Interviewer: A leucine at the very end of the chain marks one edge of this site on FliN, a flagellar motor switch protein from Pseudomonadaceae.

The target sequence is: MTATVDAIELEEARVAVNDGQSPLIKRDMNLIKHVVVELVVQLGHASMSVDELFALKAGDVVKLLEQVHEPASLCLDGKPVARGNLVAVDDNFGIQLTEIL

The starting minibinder, 78 residues long, is: SREQNAKNVLLFMRSFRASLRSKVENGESLTREDRLAFYALGAIRKQGQRDPSIMSEEDMKKFNEIYAEIKALYDALQ

Structure prediction before any mutation:
Amino acid sequence: MTATVDAIELEEARVAVNDGQSPLIKRDMNLIKHVVVELVVQLGHASMSVDELFALKAGDVVKLLEQVHEPASLCLDGKPVARGNLVAVDDNFGIQLTEIL
Amino acid sequence: SREQNAKNVLLFMRSFRASLRSKVENGESLTREDRLAFYALGAIRKQGQRDPSIMSEEDMKKFNEIYAEIKALYDALQ
């Protein structure tokens, strides 16, 4: 553990010394490029009263606010980062991107 | 490894925090890369809260401390 701790402390000190360097975000993205994040495809939204919500049962249809031609959103942390159309990729759903946000 | 990934994320967060502080001081705007980086950290936060195999309790505590500072800076820049 000593070597790991020393590496962490050295990296932290280097970052502190270099505070305010040029566009750090692009260079620093290499630190996390391998990190996997979860994306969610959002097809649409619905609203209803609480009374309606408690009355829902299997077989009911909930109408979404979006029209059928509106693209779905590819979301990261609940925020849209792209839009596109739902497609099939082999036996899986996919989204073919039409707009990068 | 889990330990190395967490160290890299924390190092990135400190650099990102410094970059956002500079933007607040200089009156600069958020870039698309800034928004994506912030959203990615938000996703990592939720993933780490759900799955302790992603980040140890100790590292998650450090993450949350730095994340709160980043969020405050990010919100000030919006």

How do they meet?

Designer: Binder helix 1 lies against the target around Asp28 and Leu31, while helix 2 reaches Val35 to Glu38, Leu76 to Val81, and that terminal Leu101. All structures and binding effects here are computed predictions, not measurements.

Interviewer: The first round takes binder phenylalanine 12 to tyrosine. This helix 1 ring rests against target Ile25, Asp28, Met29, Leu31 and Ile32. What happens?

Designer: It scores about level with the parent sequence, meaning the best design so far, and is not kept. Tyr12 holds those contacts except Ile25 and hydrogen-bonds to target Arg27. Nearby contacts rearrange, and binder Ser15 loses its hydrogen bond to target Asp28, so gains and losses may cancel.

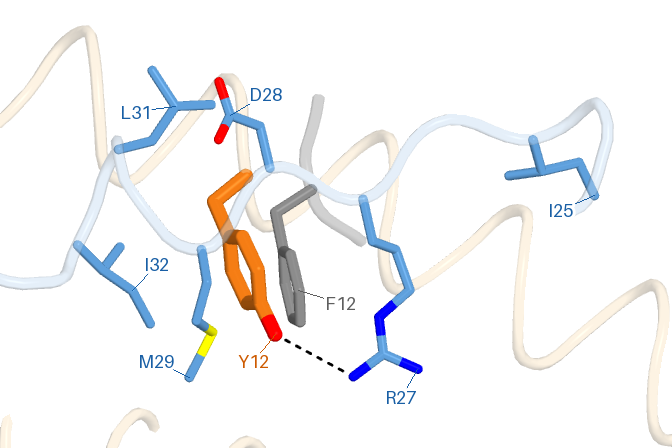
Phenylalanine 12 to tyrosine, with the old side chain gray, the new one orange, and target Ile25, Arg27, Asp28, Met29, Leu31 and Ile32 blue. These views use one predicted model apiece and draw its polar contacts as dashes; the text follows the consensus of the predictions, so the two can differ.

Interviewer: On helix 2, binder Arg32 hydrogen-bonds to the backbone of target Leu101. What about arginine 32 to leucine?

Designer: That comes out far behind in the prediction, and the binder cannot be placed reliably. A leucine side chain is shorter and donates no hydrogen bond, so an anchor is probably lost.

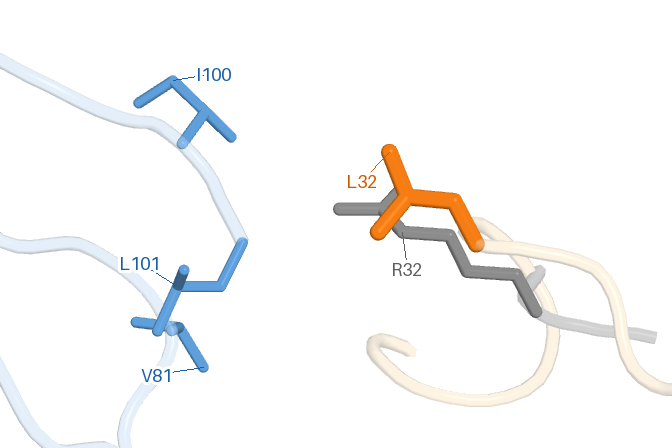
Arginine 32 to leucine, with target Val81, Ile100 and Leu101.

Interviewer: Its neighbor only grazes target Ile25. How does glutamate 33 to aspartate fare?

Designer: The prediction hardly moves, and the parent sequence stays. Asp33 has no lasting target contact, which suggests that shortening this acid costs little in this pose.

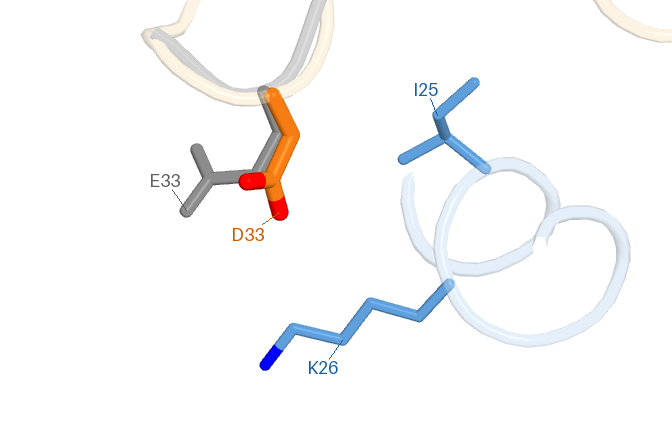
Glutamate 33 to aspartate, with target Ile25 and Lys26.

Interviewer: And leucine 36 to tyrosine, where helix 2 leans on target Val81?

Designer: It is roughly a tie, so leucine remains. Tyr36 still meets target Val81 and adds hydrogen bonds to the backbones of Val81 and Leu101. These may merely repay the cost of taking polar groups out of water.

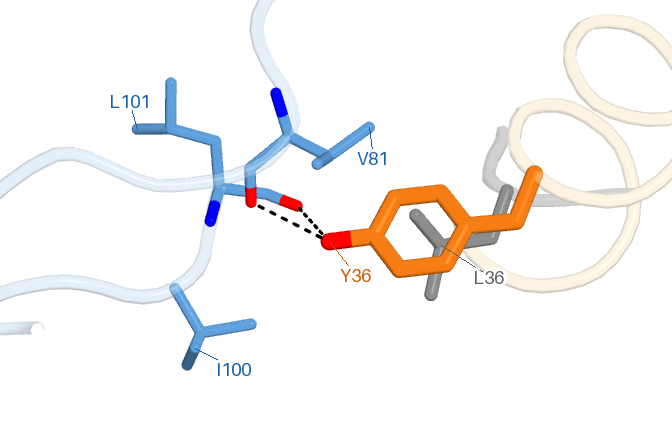
Leucine 36 to tyrosine, with target Val81, Ile100 and Leu101.

Interviewer: Further along helix 2 comes alanine 43 to asparagine. The alanine just brushes target Val37, Leu76 and Asp77.

Designer: This comes out ahead in the prediction and becomes the parent sequence. Asn43 fits against target Val37, Glu38 and Leu76 and hydrogen-bonds to the Glu38 backbone. Binder Gln47 trades its own bond to that backbone for packing, and binder Phe12 leaves target Ile25. Asparagine seems to fill space that alanine leaves open while offering the backbone a polar partner.

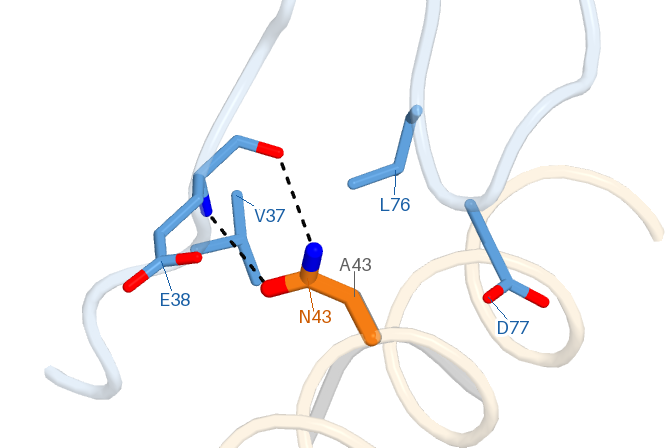
Alanine 43 to asparagine, with target Val37, Glu38, Leu76 and Asp77.

Interviewer: Next door, the binder has faint contact with target Asp77. What does glycine 42 to alanine do there?

Designer: It scores below the parent sequence and is dropped. The added methyl presses against target Asp77. Perhaps it crowds that carboxylate or screens it from water without supplying a hydrogen bond.

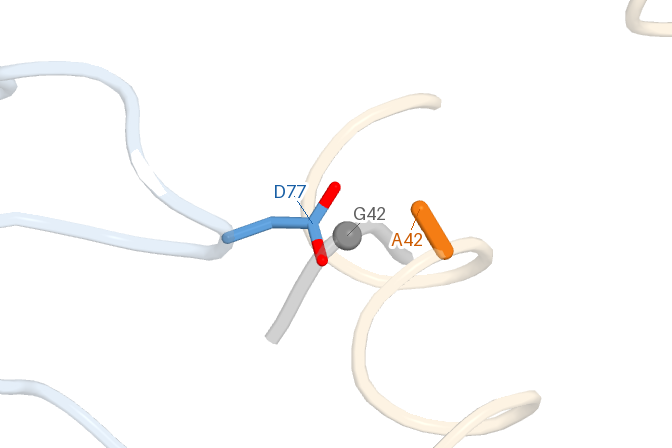
Glycine 42 to alanine, with target Asp77.

Interviewer: What of tyrosine 67 to phenylalanine, on helix 3, where the tyrosine has no stable contact with FliN?

Designer: The two versions score about alike, and tyrosine stays. Phe67 also makes no stable contact, so the hydroxyl appears unimportant to the modelled interface.

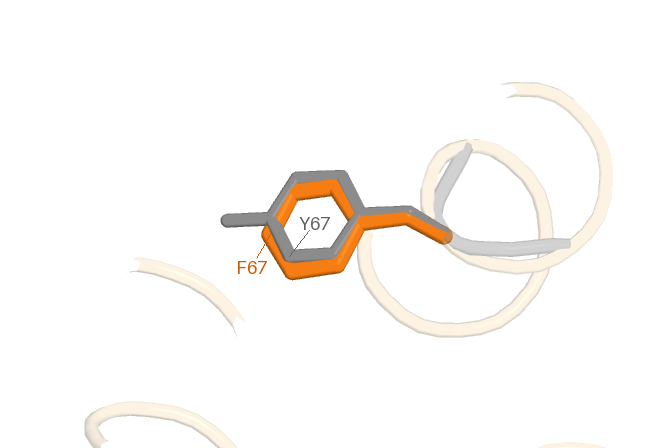
Tyrosine 67 to phenylalanine, with the old binder overlaid on the new pose and no target residue near enough to draw.

Interviewer: Back on helix 1, take phenylalanine 12 to methionine. The ring now sits against target Asp28, Met29, Leu31 and Ile32.

Designer: Methionine comes out behind in the prediction. It keeps target Asp28, Leu31 and Ile32 but loses Met29. Since tyrosine is tolerated, this patch may prefer a broad, rigid ring to a flexible chain.

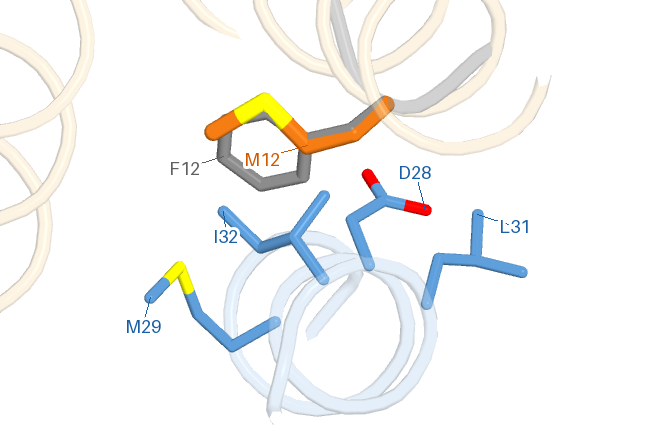
Phenylalanine 12 to methionine, with the old binder overlaid on the new pose beside target Asp28, Met29, Leu31 and Ile32.

Interviewer: How about arginine 32 to tyrosine, at the binder position bonded to the backbone of target Leu101?

Designer: It scores far below the parent sequence, with no dependable binding geometry. Tyrosine can donate a hydrogen bond, so that ability alone seems insufficient. Arginine's charge or flexible reach may matter.

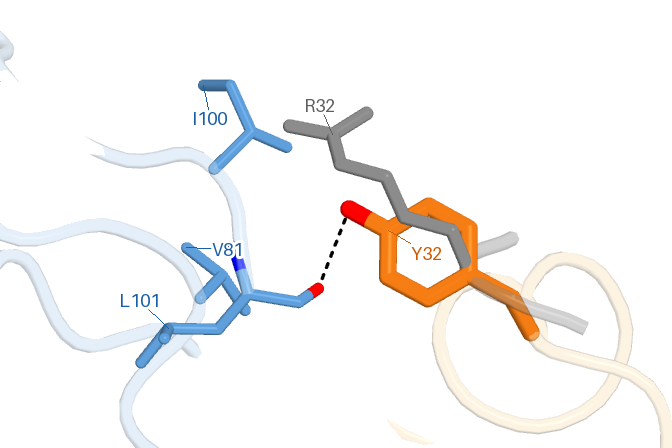
Arginine 32 to tyrosine, with target Val81, Ile100 and Leu101.

Interviewer: The next mutation is serine 19 to glutamate, on helix 1. The serine has no consistent target partner.

Designer: Glutamate scores above the parent sequence and is carried forward with Asn43. It lies against target Lys26 and Arg27, forming both a salt bridge and a backbone hydrogen bond with Arg27. The pose shifts: binder Phe12 and Phe16 now touch that arginine and binder Glu33 pairs with its charge, while binder Ser15 loses its bond to target Asp28. An acid plausibly suits this basic loop and helps gather the binder around it.

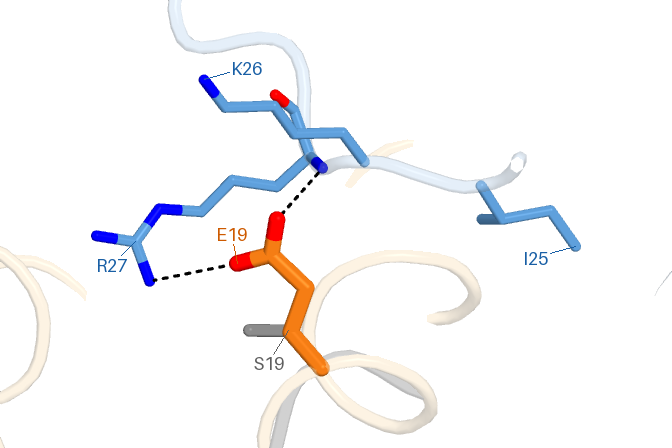
Serine 19 to glutamate, with the old binder overlaid on the new pose beside target Ile25, Lys26 and Arg27.

Interviewer: On helix 2, binder Asp34 also has a salt bridge to target Arg27. What follows from aspartate 34 to asparagine?

Designer: The mutation comes out behind in the prediction. Asn34 only skims target Ile25, and the pose moves. Binder Phe12 and Phe16 leave target Arg27, binder Glu19 loses its backbone bond there, and the Ser15 bond to target Asp28 returns. The two side chains are similar in size, so the charge probably helps hold Arg27 in place.

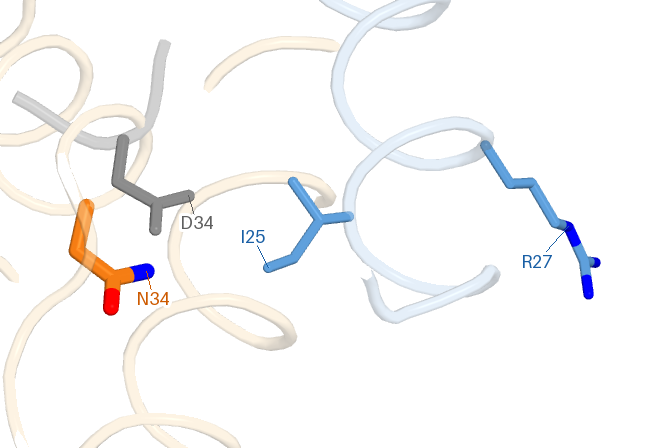
Aspartate 34 to asparagine, with target Ile25 and Arg27.

Interviewer: Then alanine 37 to leucine, also on helix 2. The alanine touches target Ile25 in the starting design but has no regular contact now.

Designer: Leucine comes out ahead in the prediction and joins the parent sequence. It nestles against target Arg27 and Met29, while binder Phe12 gives up target Asp28 and Met29. The larger hydrophobic group likely fills a gap beside the methionine and the arginine's carbon chain.

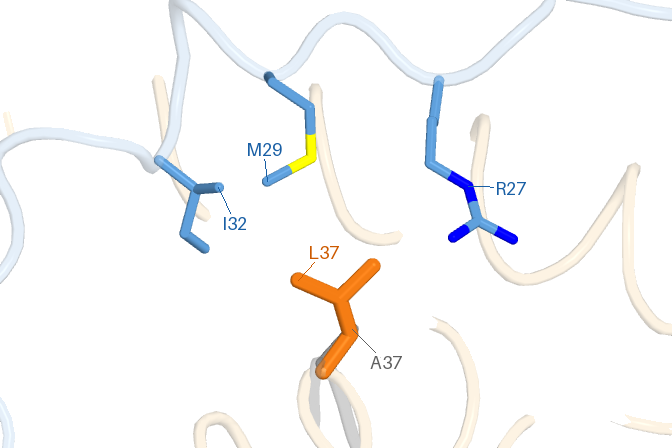
Alanine 37 to leucine, with target Arg27, Met29 and Ile32.

Interviewer: What about glutamate 3 to aspartate, at the start of helix 1, with no persistent target contact?

Designer: There is no clear difference, so it is not adopted. Asp3 likewise finds no partner. Elsewhere, binder Phe12 regains target Met29, binder Arg14 meets target Ile8, and binder Arg17 forms a salt bridge with target Glu12. The contacts do not explain why these additions bring no gain.

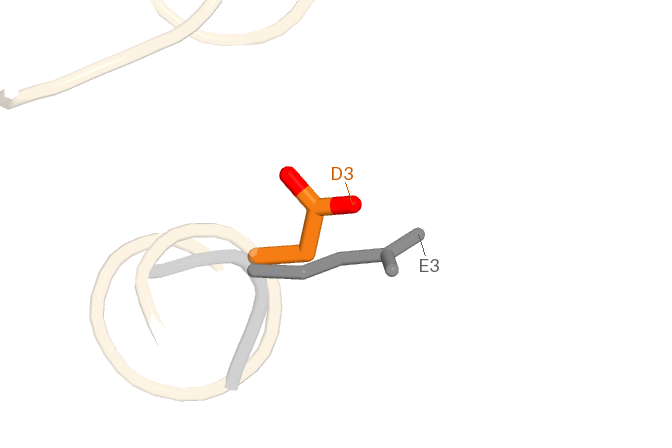
Glutamate 3 to aspartate, with the old binder overlaid on the new pose and no target residue near enough to draw.

Interviewer: Binder Leu11, on helix 1, now rests on target Leu31. How does leucine 11 to glutamate compare?

Designer: About evenly, leaving the parent sequence unchanged. The new glutamate still rests on target Leu31. Its carbon stem may provide enough contact while its charge stays in water.

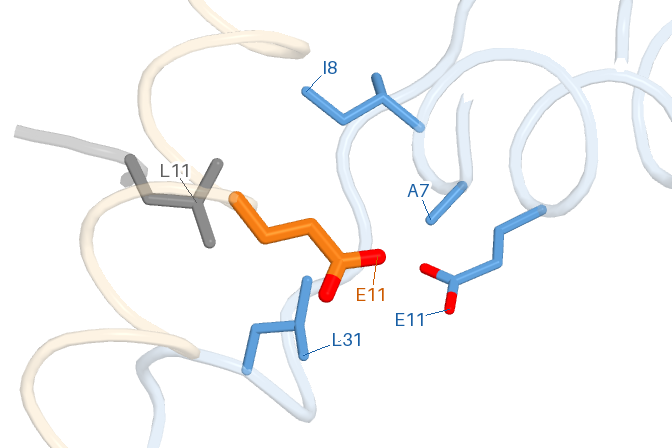
Binder leucine 11 to glutamate, with target Ala7, Ile8, Glu11 and Leu31.

Interviewer: On helix 2, consider glutamine 47 to methionine. The glutamine hydrogen-bonds to the backbone of target Val36 and lies against Glu38.

Designer: That one scores below the parent sequence. Met47 makes only glancing contact with target Val36, Val37 and Glu38, although binder Phe12 recovers target Met29. Methionine has similar length but no amide, so the lost hydrogen bond is the likely cause.

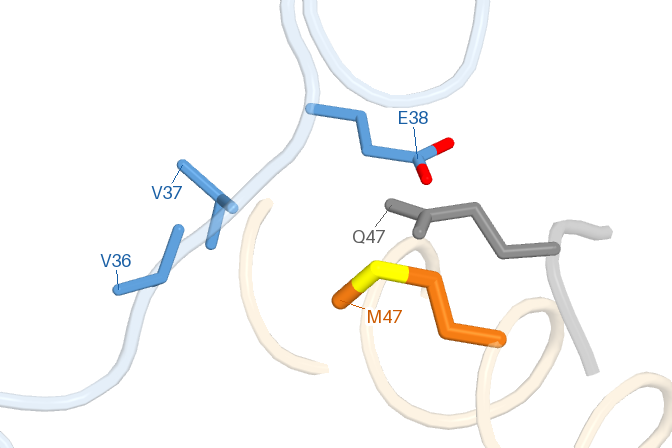
Glutamine 47 to methionine, with target Val36, Val37 and Glu38.

Interviewer: And lysine 7 to alanine, on helix 1, where the lysine has no settled contact with the target?

Designer: The prediction is essentially unchanged, and lysine is retained. Ala7 does not engage FliN either, so this side chain seems to contribute little to the interface.

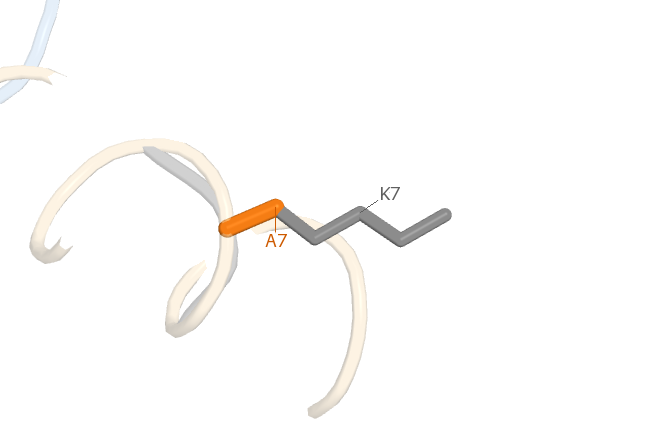
Lysine 7 to alanine, with the old binder overlaid on the new pose and no target residue near enough to draw.

Interviewer: What happens with binder arginine 32 to isoleucine? The arginine still bonds to the backbone of target Leu101.

Designer: Isoleucine comes out far behind in the prediction. It scarcely reaches target Leu101, and the hydrogen bond is gone. Together with leucine and tyrosine, it points to a need for a long, positively charged donor, possibly because the target chain ends there in a carboxylate.

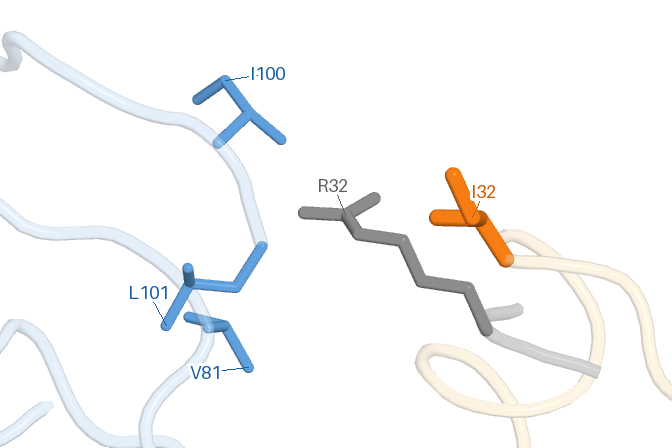
Binder arginine 32 to isoleucine, with target Val81, Ile100 and Leu101.

Interviewer: Which design is best overall?

Designer: The one combining alanine 43 to asparagine, serine 19 to glutamate and alanine 37 to leucine. It scores far above the starting design, and its interface is predicted with confidence.

Its sequence is: SREQNAKNVLLFMRSFRAELRSKVENGESLTREDRLLFYALGNIRKQGQRDPSIMSEEDMKKFNEIYAEIKALYDALQ

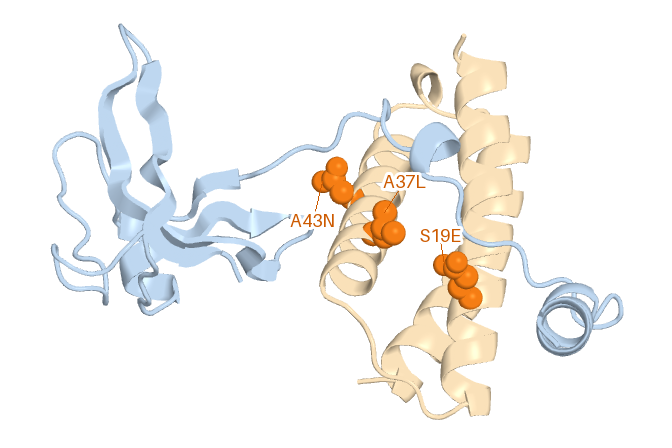
The whole final complex, with the target pale blue, the binder pale orange, and side chains that differ from the start as orange spheres.

Interviewer: So what does this target want from a binder?

Designer: The predictions favor surrounding target Arg27 with acids and hydrophobic surface. Binder Glu19, Glu33 and Asp34 supply the charge, while Leu37, Phe16 and an aromatic ring at position 12 supply the packing. They also favor side chains that bond to the target's backbone: binder Arg32 to Leu101, Asn43 to Glu38, and Gln47 to Val36.

In the model, binder Leu36, Tyr39 and Ile44 cover target Val81, Leu76 and Val35, and binder Lys46 and Arg50 pair with target Asp77 and Glu38, though of these only position 36 is varied.

The predictions argue most strongly against replacing binder Arg32, and also against neutralizing Asp34, enlarging Gly42 to alanine, or putting methionine at 12 or 47. Extra contacts alone, as with tyrosine at 36, do not guarantee better predicted binding.